The target is a bacterial YopX domain-containing protein. Its binding site is a stretch of strands and adjoining loops, with hydrophobic side chains alongside polar and charged ones.

Target sequence: MTNAPEIRWRLRHEGQIVGYERHMGSRVWSSKDGLWWRGQRLEHSEKDRCLGVKDLNNQWLYEHDVVTCKGHDGAWLVVHFANQWALIQEDTMISTPSSDRQLKRIGFKFPEN

Starting design, a 63-residue minibinder: QNIADPDTGRITRAGLLRLRRMARAEAPRSPYARFLARAFTRMLRRPDREYAEATGGPPPEDQ

The predicted pose of the binder on its target:
Amino acid sequence: MTNAPEIRWRLRHEGQIVGYERHMGSRVWSSKDGLWWRGQRLEHSEKDRCLGVKDLNNQWLYEHDVVTCKGHDGAWLVVHFANQWALIQEDTMISTPSSDRQLKRIGFKFPEN
Amino acid sequence: QNIADPDTGRITRAGLLRLRRMARAEAPRSPYARFLARAFTRMLRRPDREYAEATGGPPPEDQ
């Protein structure tokens, strides 16, 4: 039997990252550090959808991350909107890469800040 | 329903217009959507030549 696709979320509470969730169908696992996973949920006010690729440091990337992108100058904001992923800069929007290790997270730009 | 040209991978002006319309519809309920609507508006103000160059496309050919 094929397992349900895994969906990853980053959890924020009042502007702070508080942990992560992994969803496999109706099963939900939570982790404060991304290493130890438990069935008990974490309190949070917002969730960030996972882009589905990892950065140069093998870290999962999420919406609201600020990244550098190979082949493009400057810093880019990871956005998810209208069921689409993109990287945006002041006056430019480009497609997200489909492969790992094309991006490097350098920060965050959370909407509540 | 792609916002990018399938041949070149460039984000199209038509795609940006659609995204801005959708972001403006969500903006009363979402500060994030409001932020995106403003960003898309800035992107749409760029001349087509400059936008294509910034996103990696060729310049318009002279006729």

No affinity measurements stand behind this series of variants: structures and outcomes alike are predictions.

At the start, the binder's N-terminal loop touches target Gln84, Met93 and Ile94, and its first helix meets target Phe81, Ala82 and Met93. Its second helix lies across the strands, with binder Arg42 and Arg46 pairing with target Glu90 and Asp91.

## Step 1: positions 3 and 43

Our calculations indicate that changing isoleucine 3 to proline and methionine 43 to valine favors complex formation. Binder Pro3, in the loop, still touches target Gln84. On the second helix, the shorter Val43 keeps target Asp91, Thr92 and Met93 but releases Ile88, which binder Ala39 and Phe40 now cover. The helix may seat better, though this step alone cannot separate the changes. Both carry forward.

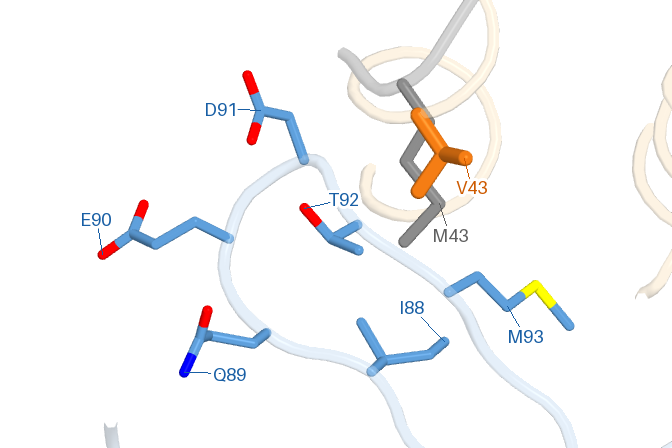
Methionine 43 to valine near target Ile88 through Met93, with the old side chain gray, the new one orange and target residues blue. Here and below, any dashes link polar atoms that lie close in one sampled model; the text counts only contacts that most of the models share.

## Step 2: positions 32 and 36

For tyrosine 32 to leucine with leucine 36 to tyrosine, predicted binding is greatly weakened relative to the running best. Binder Tyr32 normally rests against target His64 and Pro111, and binder Leu36 against target Val79 and Phe81. The variant has no reliable placement, so lost ring packing and crowding are only possible explanations. Neither change stays.

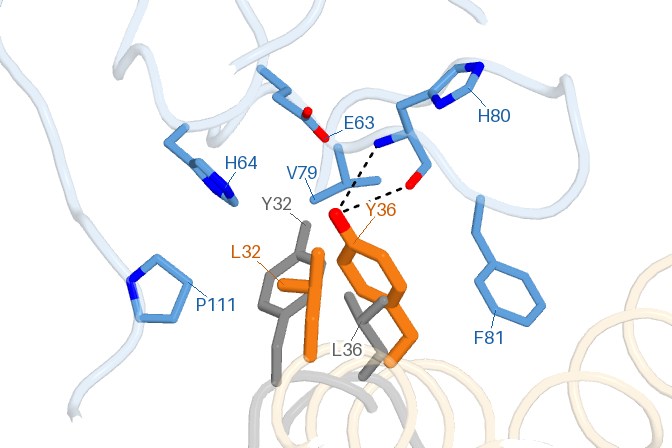
Tyrosine 32 to leucine and leucine 36 to tyrosine near target His64, Val79, Phe81 and Pro111.

## Step 3: position 3

The proline 3 to isoleucine variant, set against the running best, is a stronger predicted binder. Binder Ile3 keeps the packing on target Gln84 and adds a backbone hydrogen bond to it, plausibly because isoleucine has the amide hydrogen that proline lacks. Binder Gln1 also bonds to that glutamine, and binder Ala54 pairs backbones with target Met93. The change stays, leaving Val43 as the only difference from the start.

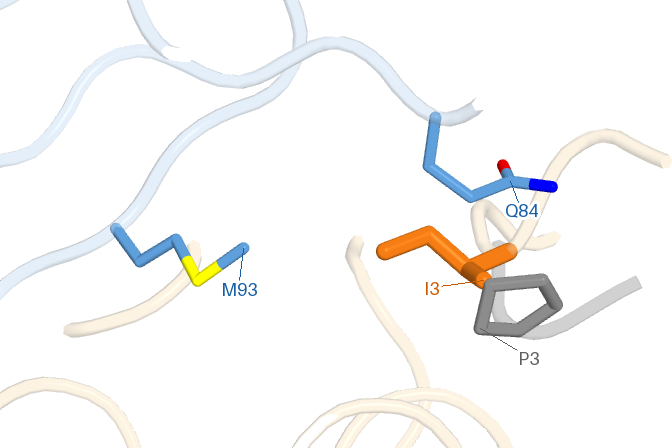
Proline 3 to isoleucine beside target Gln84 and Met93.

## Step 4: positions 23 and 39

Our calculations indicate that alanine 23 to tyrosine with alanine 39 to lysine strongly disfavors binding. These alanines, one on each helix, face target Phe81 and Ile88 respectively. No dependable complex emerges, perhaps because larger side chains do not fit there. Both alanines remain.

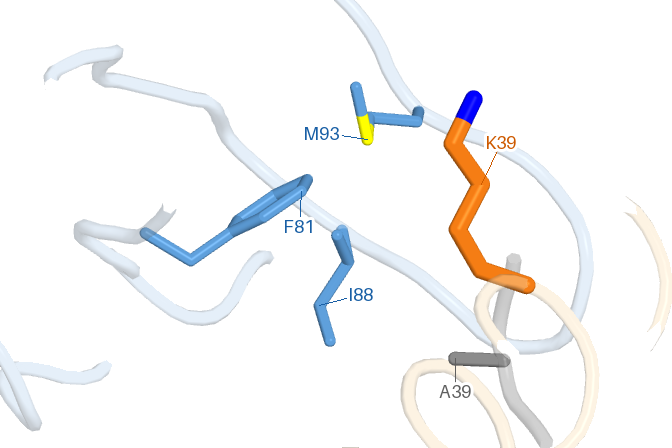
Alanine 39 to lysine near target Phe81, Ile88 and Met93.

## Step 5: position 11

With isoleucine 11 to alanine, computed binding is much weaker. This loop residue keeps target Met93 but loses Ile94, and the binder shifts. Binder Gln1, Gly9 and Ala54 lose their backbone hydrogen bonds, and gains such as a salt bridge from binder Arg49 to target Asp91 apparently cannot compensate. The change is dropped.

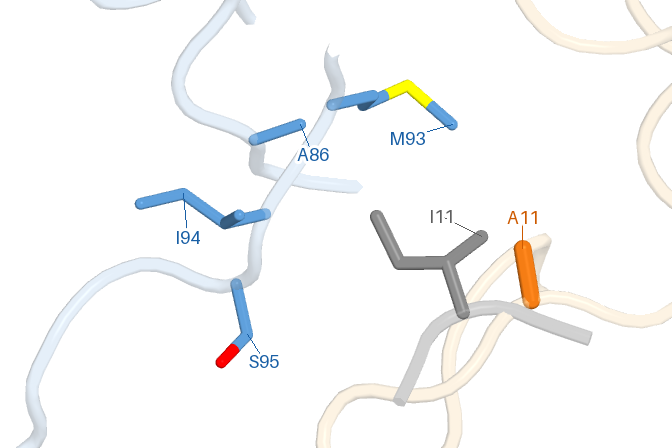
Isoleucine 11 to alanine beside target Ala86, Met93, Ile94 and Ser95.

## Step 6: position 43

The valine 43 to isoleucine variant is a weaker predicted binder than the running best. It touches the same target residues, Asp91 through Met93, but binder Ala39 loses target Ile88. That contact is also absent with methionine, suggesting that larger side chains prop the helix away. Valine stays.

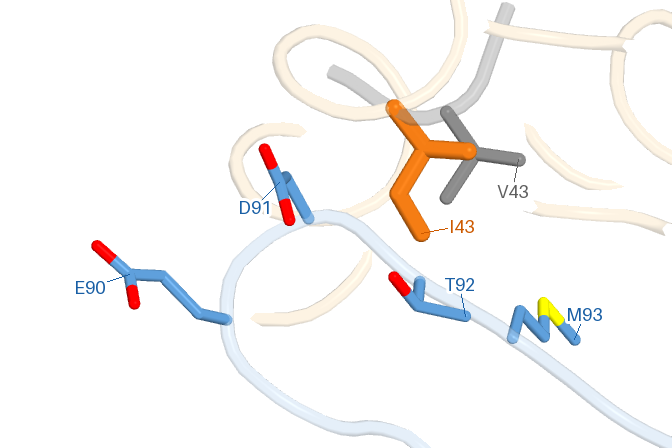
Valine 43 to isoleucine against target Glu90 through Met93.

## Step 7: positions 9 and 11

By our calculations, glycine 9 to serine with isoleucine 11 to valine strongly disfavors the complex. Binder Ser9 lacks glycine's backbone hydrogen bond to target Ser95, while binder Val11 reaches target Met93 but no longer Ile94. The binder shifts and loses contacts with target Gln84. Either change could be responsible, and neither is kept.

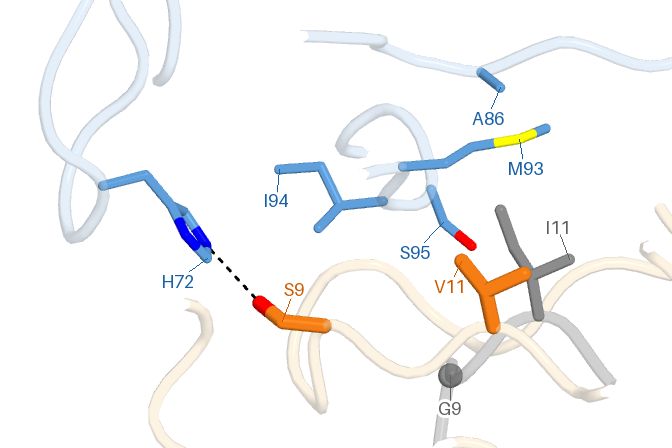
Glycine 9 to serine and isoleucine 11 to valine near target Met93, Ile94 and Ser95.

## Step 8: position 54

For alanine 54 to leucine, the prediction is sharply weakened binding. Leucine, late in the second helix, gains packing against target Thr92, and its backbone pairing moves from target Met93 to Ile94. Binder Gln1, Gly9 and Ile11 all lose contacts, so the new arrangement seems to come at the loop's expense. Alanine stays.

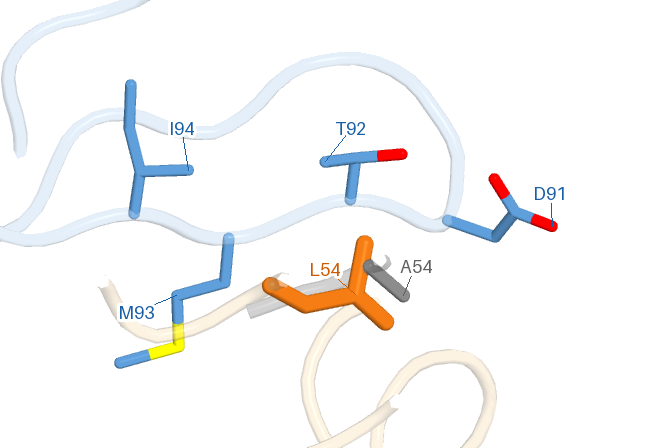
Alanine 54 to leucine alongside target Asp91 through Ile94.

## Step 9: positions 53 and 59

The variant with glutamate 53 to glutamine and proline 59 to isoleucine is predicted to bind about as well as the running best. Binder position 53 makes no lasting contact either way, and position 59, in the tail, lies against target Cys69 and Pro97 with either nonpolar side chain. The running best is unchanged.

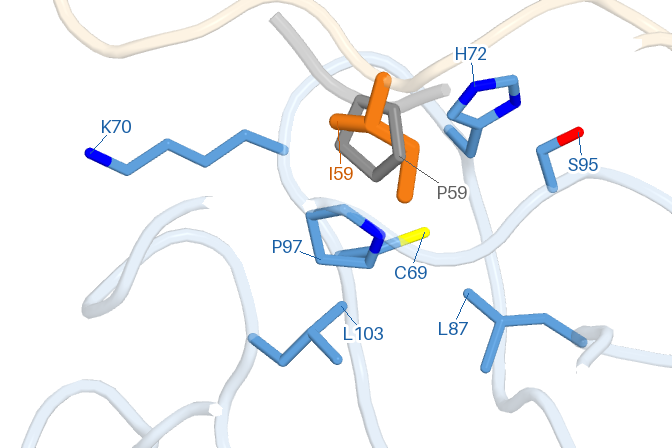
Proline 59 to isoleucine near target Cys69 and Pro97.

## Step 10: positions 3 and 32

Our calculations indicate that isoleucine 3 to leucine with tyrosine 32 to lysine disfavors binding. Binder Leu3 still touches target Gln84, but the loop's backbone hydrogen bonds to it disappear. Binder Lys32 keeps target Pro111 and trades His64 packing for a salt bridge to target Glu63 and a hydrogen bond to the His80 backbone. These polar gains seem insufficient, and both changes are dropped.

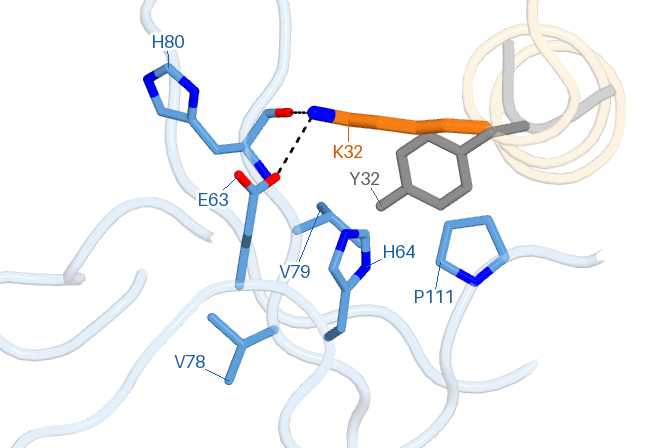
Tyrosine 32 to lysine near target Glu63, His64, His80 and Pro111.

## Step 11: position 9

With glycine 9 to serine alone, modelled binding is far weaker. Serine only grazes target Ser95, the backbone hydrogen bond is gone, and the binder shifts, breaking the bonds from its Gln1 and Ala54. The loop probably needs glycine's small size or backbone freedom, which could also account for step 7. Glycine stays.

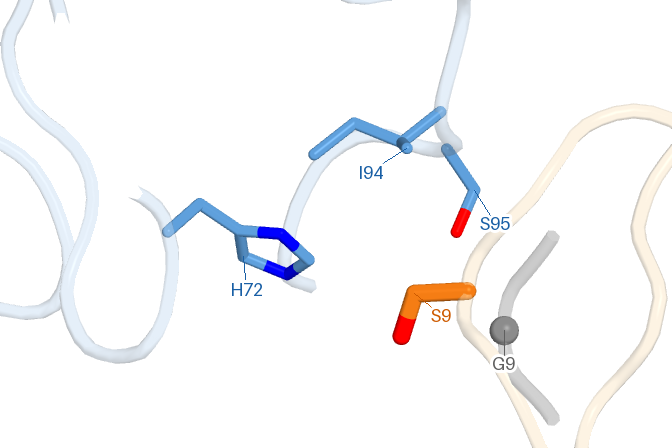
Glycine 9 to serine near target His72, Ile94 and Ser95, with the old binder overlaid on the new pose.

## Step 12: positions 4 and 11

The variant with alanine 4 to phenylalanine and isoleucine 11 to alanine, set against the running best, is a stronger predicted binder. Where binder Ala4 hardly reaches target Ser95, the ring spreads over target Ala86, Met93, Ile94 and Ser95. The binder shifts: its Gly9 and Ala11 pair backbones with target Ser95 and Met93, its Arg49 bridges to target Asp91, and its Leu16 and Ala54 loosen their hold on target Met93.

Only Phe4 distinguishes this variant from step 5, so the ring appears to more than replace the lost isoleucine packing. Both changes carry forward.

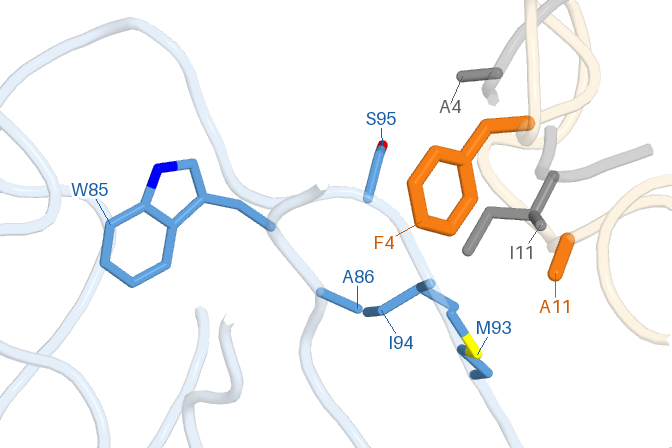
Alanine 4 to phenylalanine and isoleucine 11 to alanine near target Ala86 and Met93 through Ser95.

## Step 13: positions 4 and 32

Our calculations indicate that phenylalanine 4 to tyrosine with tyrosine 32 to lysine disfavors complex formation. Binder Tyr4 hydrogen-bonds to the target Trp85 backbone but gives up Ala86 and Met93. Binder Lys32 exchanges target His64 and Pro111 for Glu63 and His80, and binder Arg46 loses its salt bridge. Both changes swap packing for polar contacts, apparently a poor trade, and neither stays.

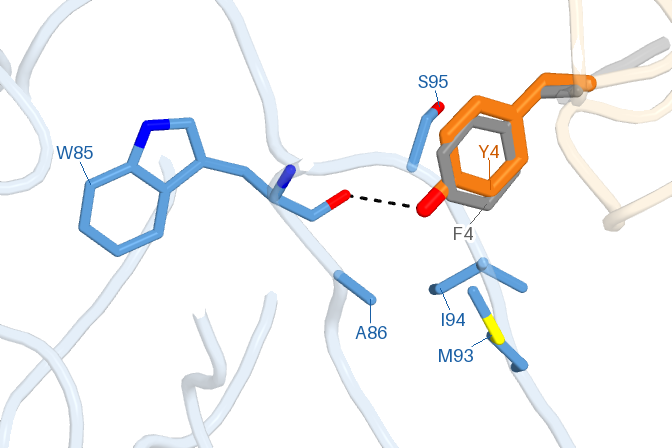
Phenylalanine 4 to tyrosine beside target Trp85, Ala86 and Met93.

## Step 14: positions 4 and 36

For phenylalanine 4 to tyrosine with leucine 36 to tyrosine, predicted binding falls steeply. Binder Tyr4 again bonds to target Trp85 and loses Ala86. Binder Tyr36 keeps target Val79 and Phe81 and adds a hydrogen bond to His64. These contacts do not explain so large a drop. Both changes are discarded.

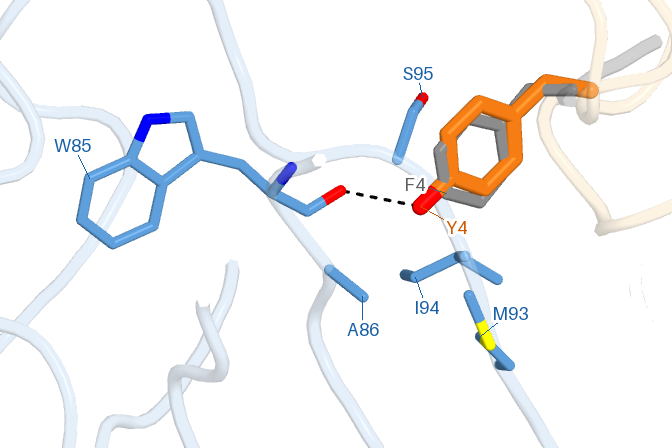
Phenylalanine 4 to tyrosine near target Trp85, Ala86 and Met93 through Ser95.

## Step 15: position 16

The leucine 16 to arginine variant is a much weaker predicted binder than the running best. Binder Leu16, on the first helix, only brushes target Met93, yet arginine leaves no trustworthy binding arrangement. The contacts cannot account for this, though a charge might disturb the binder's own packing. Leucine stays.

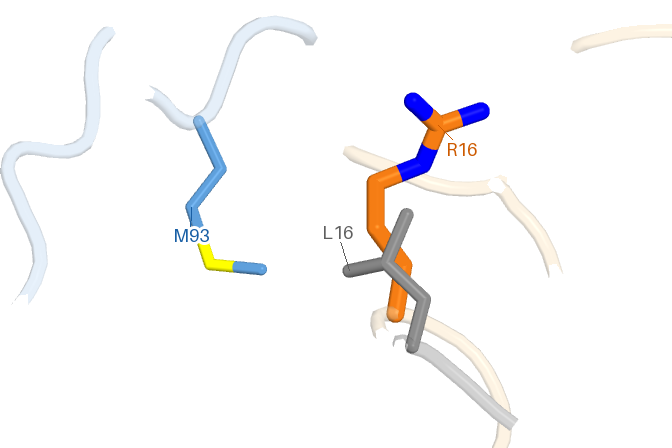
Leucine 16 to arginine near target Met93.

## Step 16: position 4

By our calculations, phenylalanine 4 to glutamine strongly disfavors binding. The binder can no longer be placed with confidence. A flexible, polar amide is presumably a poor substitute for the ring covering target Ala86 and Met93 through Ser95. Phenylalanine stays.

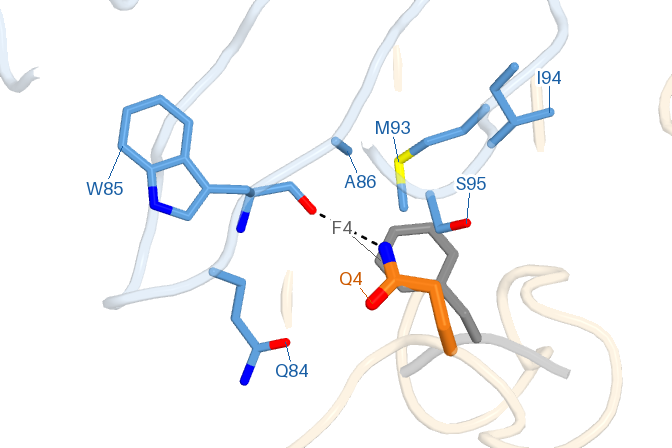
Phenylalanine 4 to glutamine near target Ala86, Met93, Ile94 and Ser95.

## Step 17: position 40

With phenylalanine 40 to isoleucine, computed binding is greatly weakened. Binder Phe40, on the second helix, spans target Phe81, Ile88 and Met93, whereas isoleucine reaches only Met93. Binder Ala11, Met22 and Arg49 also lose contacts, despite gains elsewhere. Hydrophobicity without the ring's reach seems inadequate, and the change is dropped.

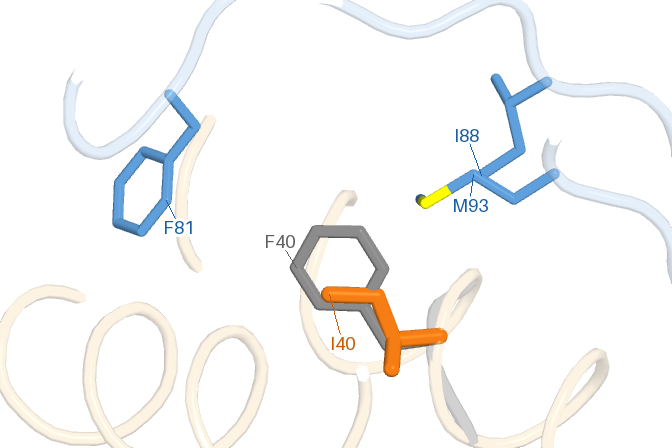
Phenylalanine 40 to isoleucine against target Phe81, Ile88 and Met93.

## What the predictions favor

The best design overall comes from step 12. It differs from the start by Phe4, Ala11 and Val43, is predicted to bind far better, and has a confidently modelled interface.

Final sequence: QNIFDPDTGRATRAGLLRLRRMARAEAPRSPYARFLARAFTRVLRRPDREYAEATGGPPPEDQ

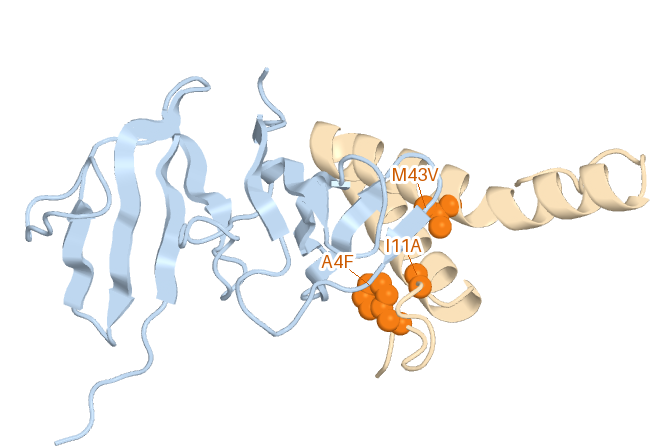
The final complex, with the target pale blue, the binder pale orange and side chains that differ from the start as orange spheres.

The predictions favor aromatic cover around target Met93, from binder Phe4 in the loop and Phe40, which also reaches target Phe81 and Ile88. They favor glycine at binder position 9 for backbone pairing and isoleucine over proline at 3. Alanine at 11 does well only alongside Phe4.

On the helices, compact valine is preferred at 43, with binder Arg42, Arg46 and Arg49 engaging target Glu90 and Asp91. Binder Ala23, Ala39, Tyr32 and Leu36 look worth keeping, although they are tested only in paired changes.

For predicted affinity, avoid polar replacements for binder Phe4, a shorter side chain at 40, arginine at 16, and extra bulk at 9, 43 or 54. Be wary, too, of a new hydrogen bond or salt bridge that costs hydrophobic packing.